# Shaping a nanobody against a Sphingomonas LprI-like protein

An arginine stands midway along a target helix, with alanines and valines around it and another arginine two turns further on. This surface belongs to a Sphingomonas lysozyme inhibitor LprI-like N-terminal domain-containing protein, and our binder is a nanobody. Every structure and binding effect here comes from computer prediction, with no laboratory measurement behind it.

Target sequence: MSIIIATLLLTAADPCSGSTTRDVEQCLAVNLARADAVLNRYYTAAVARLTRDQELTALAKLRTSEREWIAYRDTECDAVYENWKGGTIRGAVSLSCRTALTKARTMAIWQNWLTYADTTPPILPKPQGER

Starting nanobody: QVKLEESGGGLVQAGGSLRLSCAASGSISDIDVMGWFRQAPGKEREFVADIVILYSNTYYADSVKGRFTIYRDNYKNTVYLQMNSLKPEDTAVYYCNAVDEVLDLNYWGQGTQVTVSS

Folding the sequences together gives this model.
């Protein structure tokens, strides 16, 4: 379970390469904050849609799912951090873990709640997440 | 649409201070990141600092770290760049930038000149 983050395909304008370990972690923390902000916008749009459509049971389950997902993300990436606790890159690996899970969650919210079965355009564009 | 208006540039002696302001107007509720870039004559535009609006996380280019501080006014749609210990190398046109991460849109101000004399 090796994460080759610092060397693998950062050519797509990842600004976090080439810095000291602490500078890389600060840069990755900003990337996580940006990913969290985007997730919040998608989640809020999903809540608004379900509210507007009076899908109150689905809405309640979505709110519970999001709380449980936050706990999952934190626990999973804490475990990743502990697996790397002896290494200088442990902070970077943990932050990258959180960012990847956050982007994946944004995609899942979009797919499940912000699209239509027909040709109606999605409520928000497909996230620029995992490919 | 988002409009950005910079102010606060000027001429200052080395070691001096300036504060830049960037006021955002228009469809600003969806702006995720605001920041500053600069461009010296004959050089490429380079990143200076940014702030994530919702969480206030900040990031700085190595060349300005410890001397520059970016912050926002919670009640105004304004981001500031406090520039201390200015050097001749900081001479540039400073541009405000705002990013909508969902729509992948970048907005730019027209720039404000900062000149640091030795």
């Amino acid at each position: 379970m090796s994460i080759i983050i610092a060397t693998l395909l950062l050519t797509a304008a990842d600004p976090c390469s080439g810095s000291t370990t602490r500078d890389v972690e600060q840069c990755l923390a900003v990337n996580l904050a940006r990913a969290d902000a985007v997730l919040n916008r998608y989640y809020t749009a999903a809540v608004a849609r379900l509210t507007r459509d009076q899908e109150l049971t689905a809405l309640a389950k979505l709110r519970t799912s999001e709380r449980e997902w936050i706990a999952y993300r934190d626990t999973e990436c804490d475990a990743v951090y502990e697996n790397w606790k002896g290494g200088t890159i442990r902070g970077a690996v943990s932050l990258s873990c959180r960012t990847a899970l956050t982007k994946a969650r944004t995609m899942a919210i979009w797919q499940n709640w912000l699209t239509y079965a027909d040709t109606t355009p999605p409520i928000l564009p497909k996230p620029q997440g995992e490919r | 649409q988002v409009k950005l208006e910079e102010s606060g540039g000027g001429l200052v002696q080395a070691g001096g201070s300036l504060r830049l302001s960037c006021a955002a107007s228009g469809s600003i509720s969806d702006i995720d990141v605001m920041g500053w870039f600069r461009q010296a004559p004959g050089k490429e535009r380079e990143f200076v600092a940014d702030i994530v609006i919702l969480y206030s996380n900040t990031y700085y280019a190595d060349s300005v770290k410890g001397r520059f501080t970016i912050y926002r006014d919670n009640y105004k749609n304004t981001v500031y760049l406090q520039m201390n210990s200015l050097k001749p190398e900081d001479t540039a046109v400073y541009y405000c930038n705002a990013v909508d991460e969902v729509l992948d849109l970048n907005y730019w101000g027209q720039g404000t000149q900062v000149t640091v004399s030795s």

Numbering is sequential along each chain, with no antibody scheme. Each round mutates the incumbent, the best design so far.

## CDR1 and CDR3 at the arginines

Problem: What does E101D do in the binder's CDR3?

Solution: It brings a large predicted loss. E101 forms a salt bridge with target R34 and rests against V38, while the variant has no reliable pose. Aspartate keeps the charge but is one carbon shorter, so reach probably matters.

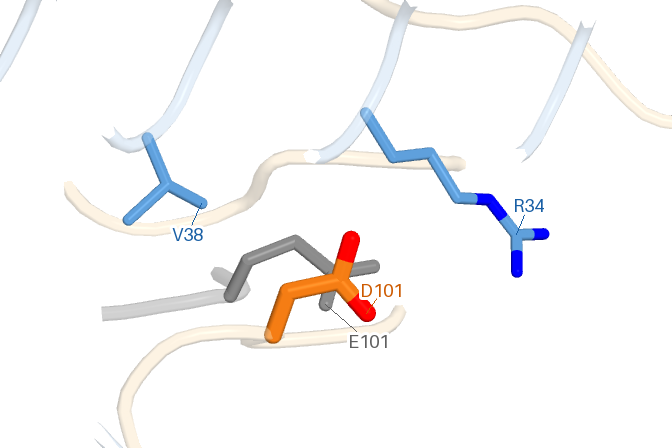
E101D beside target R34 and V38, with the old side chain gray, the new one orange and target residues blue. The close-ups each come from a single predicted structure, whose polar contacts are dashed; the discussion ignores those that don't recur across predictions.

Problem: How does V33Y fare in CDR1?

Solution: It is predicted to bind more weakly. Both side chains lie against target R34, but with tyrosine the binder's E101 loses its salt bridge there. The ring may crowd that pairing.

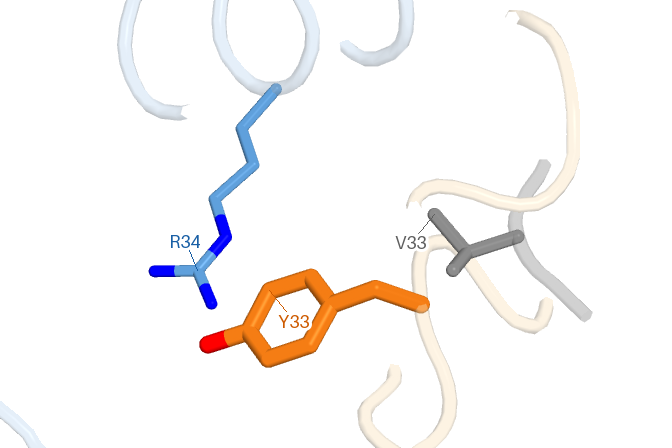
V33Y beside target R34.

Problem: What follows from D30S, also in CDR1?

Solution: Predicted binding is essentially unchanged, and D30 stays. Serine gives up packing and a salt bridge with target R41 but keeps the backbone hydrogen bond. The binder's D32 and D100 also pair with R41, perhaps making this charge dispensable.

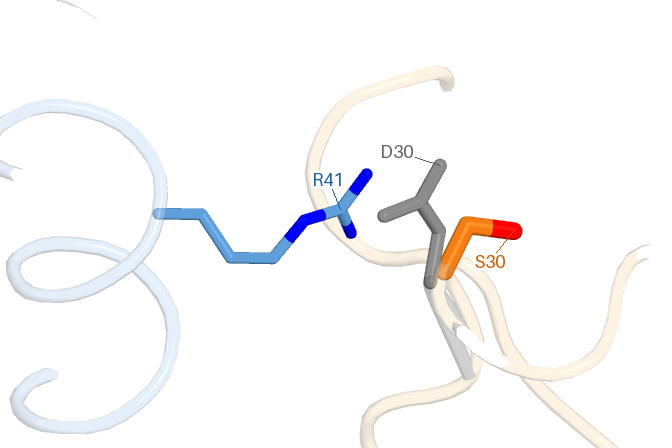
D30S near target R41, with the old binder laid onto the new pose.

## CDR2 along the helix

Problem: What is the effect of N57L?

Solution: Predicted binding improves, and L57 joins the incumbent. Asparagine touches target A33, whereas leucine settles on A29 and V30, a nonpolar patch that plausibly suits it better. Meanwhile binder Y55 gains a hydrogen bond to target D36, and binder L54 loses contact with N40.

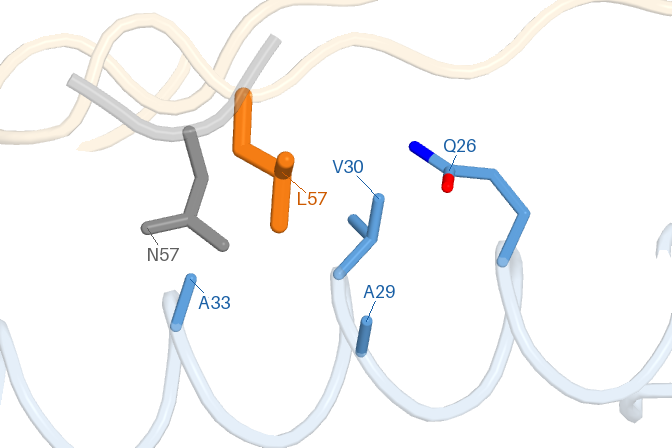
N57L with target Q26, A29, V30 and A33.

Problem: How does V52M compare?

Solution: The calculation strongly disfavors it. Valine fits against target A33 and R34, but methionine yields no dependable pose. The longer side chain may lack room.

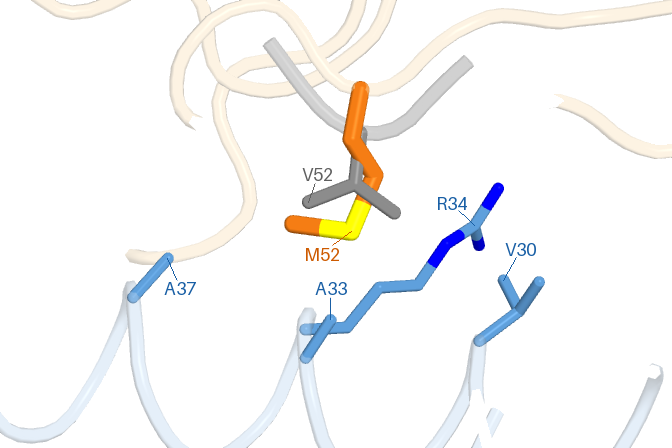
V52M with target V30, A33, R34 and A37.

Problem: What about Y59W?

Solution: The prediction is about level, so Y59 remains. Tyrosine contacts target C27 and V30, while tryptophan contacts D23, Q26 and C27. The larger ring seems to trade neighbors without net benefit.

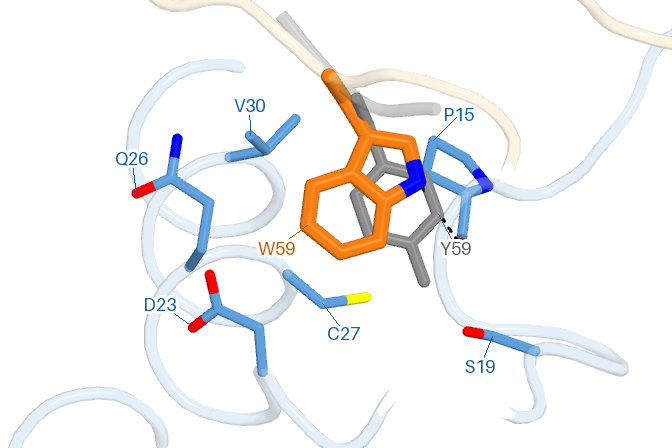
Y59W with target residues including D23, Q26, C27 and V30.

Problem: What happens with V52D?

Solution: It is predicted to bind far worse. Valine's packing on target A33 and R34 gives way to an uncertain pose, even though aspartate could in principle pair with arginine. Together with V52M, this suggests the position needs something both compact and nonpolar.

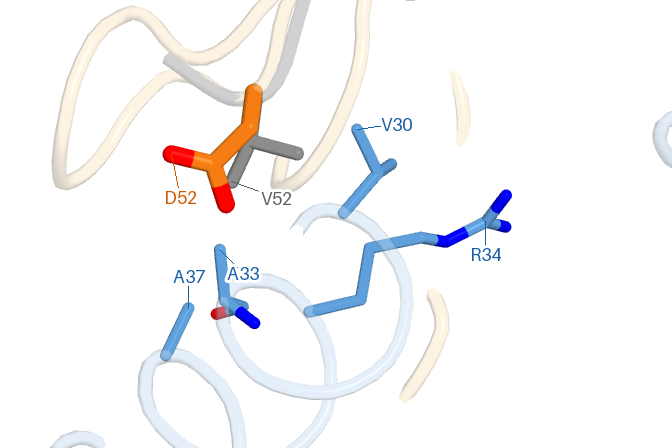
V52D laid onto the earlier design's pose, with target V30, A33, R34 and A37.

## CDR3 and its surroundings

Problem: Where does D100Q lead?

Solution: To a large predicted loss. D100 forms a salt bridge with target R41, and with neutral glutamine the model cannot place the binder confidently. Unlike the charge at binder position 30, this one appears important, although the added length could also matter.

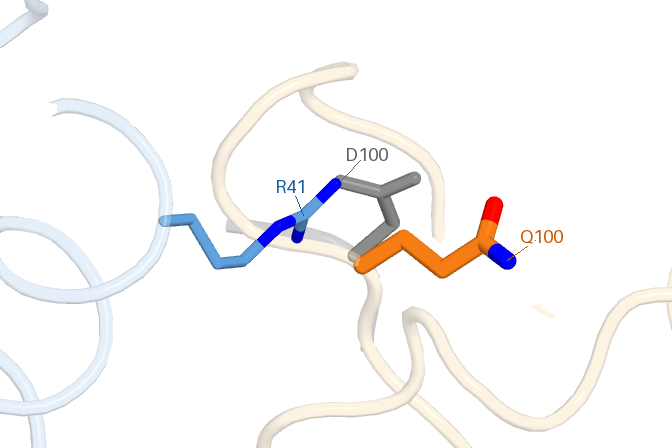
D100Q laid onto the earlier design's pose, with target R41.

Problem: How does V99R/N106D fare?

Solution: Predicted binding is sharply reduced. Neither original residue touches the target steadily, and the variant has no trustworthy pose. Contacts do not explain this result, and neither mutation can be singled out.

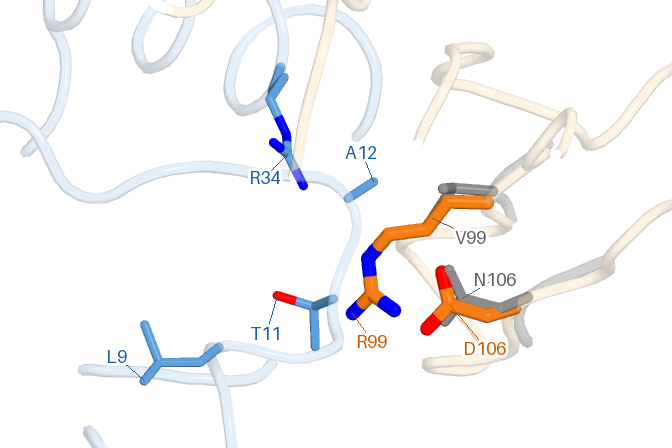
V99R/N106D with target L9, T11, A12 and R34.

Problem: What does D104N change?

Solution: Predicted binding barely moves, and D104 is kept. In the incumbent, aspartate forms a salt bridge with target R131, while asparagine leans on Q128. That bridge to the target's tail seems to contribute little.

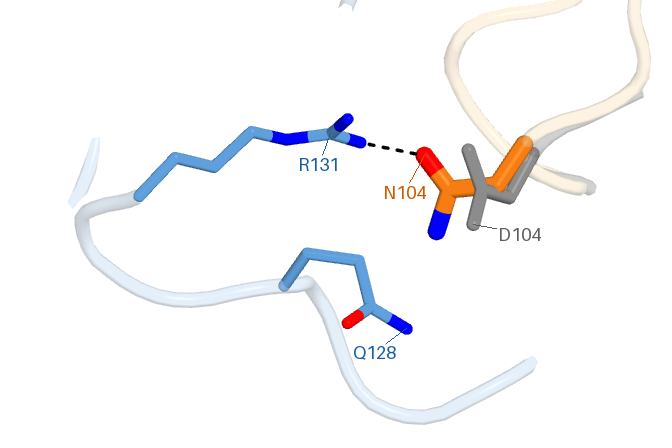
D104N with target Q128 and R131.

Problem: And V33Y/D104N together?

Solution: The pair is predicted to bind worse. Y33 still touches target R34, but binder V52 no longer does, and N104 has no steady partner in place of R131. Since D104N alone is neutral and V33Y is disfavored earlier, tyrosine is the likelier cause.

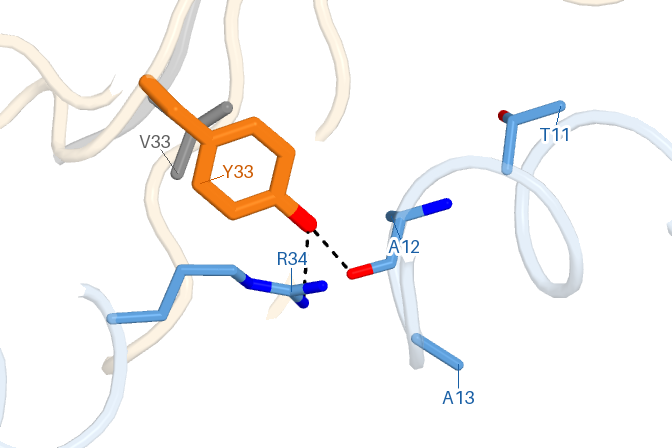
V33Y from the double mutant, with target T11, A12, A13 and R34.

## CDR2 and the flanking prolines

Problem: What comes of D50L in CDR2?

Solution: It is predicted to bind more tightly and becomes the incumbent. Aspartate's salt bridge with target R34 is replaced by leucine packing on P15. Binder Y59 also reaches P15, and L54 regains target N40. Burying a charge costs hydration, so a nonpolar contact may be worth more here, especially with binder E101 available to pair with R34.

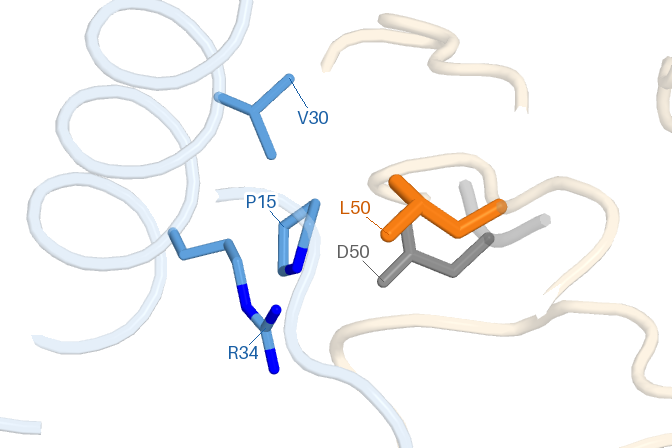
D50L with target P15, V30 and R34.

Problem: How does Y55H/L103Y, spanning CDR2 and CDR3, compare?

Solution: It gives a predicted gain, and both mutations are carried forward. H55 preserves tyrosine's packing on target A33, D36 and A37 and its hydrogen bond to D36. Y103 keeps leucine's contact with target P125 and adds L124. The broader ring may help, but neither mutation is tested alone.

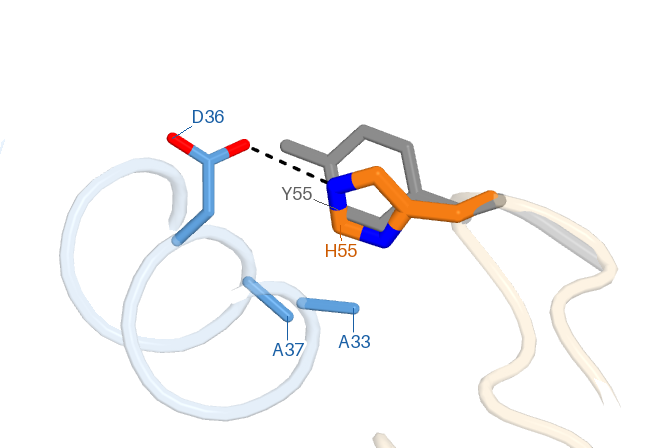
Y55H from the double mutant, with target A33, D36 and A37.

Problem: What does T58V do in CDR2?

Solution: Predicted binding stays much the same, and T58 is retained. Both residues hydrogen-bond to target Q26 through the backbone, which probably explains why the hydroxyl matters little.

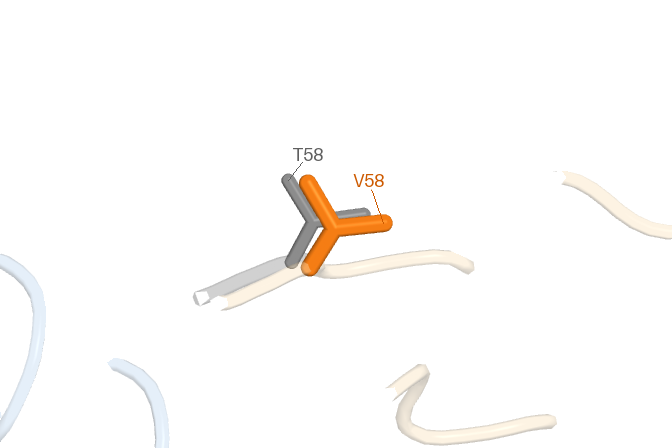
T58V, with no target residue close enough to be drawn.

Problem: What results from V33Y/L50D?

Solution: The calculation disfavors it heavily. D50 trades leucine's contact with target P15 for the old R34 salt bridge, and Y33 lies against R34 as valine does. The pose shifts, and binder E101 loses its bridge to R34. Each substitution is the less favored choice in earlier rounds, so both probably contribute.

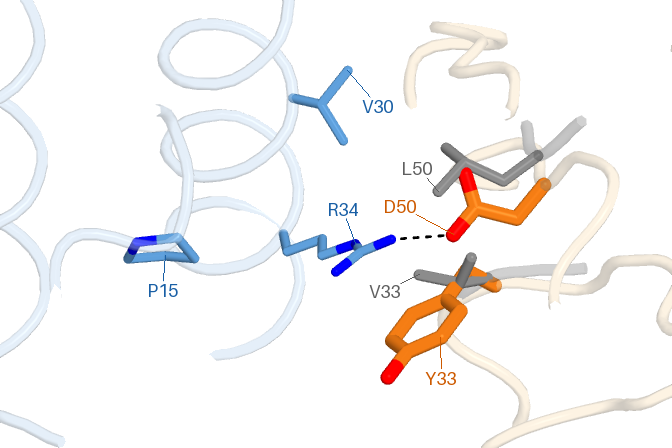
V33Y/L50D with target P15, V30 and R34.

## The whole interface

The best design carries D50L/Y55H/N57L/L103Y. It is predicted to bind far better than the start, with a confidently modelled interface.

Final nanobody: QVKLEESGGGLVQAGGSLRLSCAASGSISDIDVMGWFRQAPGKEREFVALIVILHSLTYYADSVKGRFTIYRDNYKNTVYLQMNSLKPEDTAVYYCNAVDEVYDLNYWGQGTQVTVSS

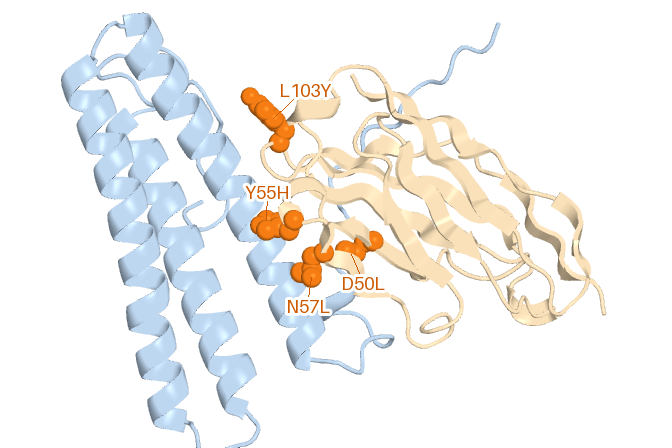
The final complex, with the target pale blue, the binder pale orange and side chains that differ from the start as orange spheres.

The predictions favor acidic partners for the target's two helical arginines: glutamate at binder position 101 for R34, and aspartate at 100 for R41. Around them, they favor nonpolar packing, with leucine at 50 on target P15, leucine at 57 on A29 and V30, and compact valines at 33 and 52 against R34. Histidine at 55, facing target D36, and tyrosine at 103, on L124 and P125, are favored as a pair. Binder positions 30, 58, 59 and 104 tolerate the substitutions tried.

The calculations argue against shortening E101, neutralizing D100, placing tyrosine at 33, lengthening or charging V52, and combining V99R with N106D. An extra salt bridge does not guarantee a predicted gain: at position 50, nonpolar packing is preferred.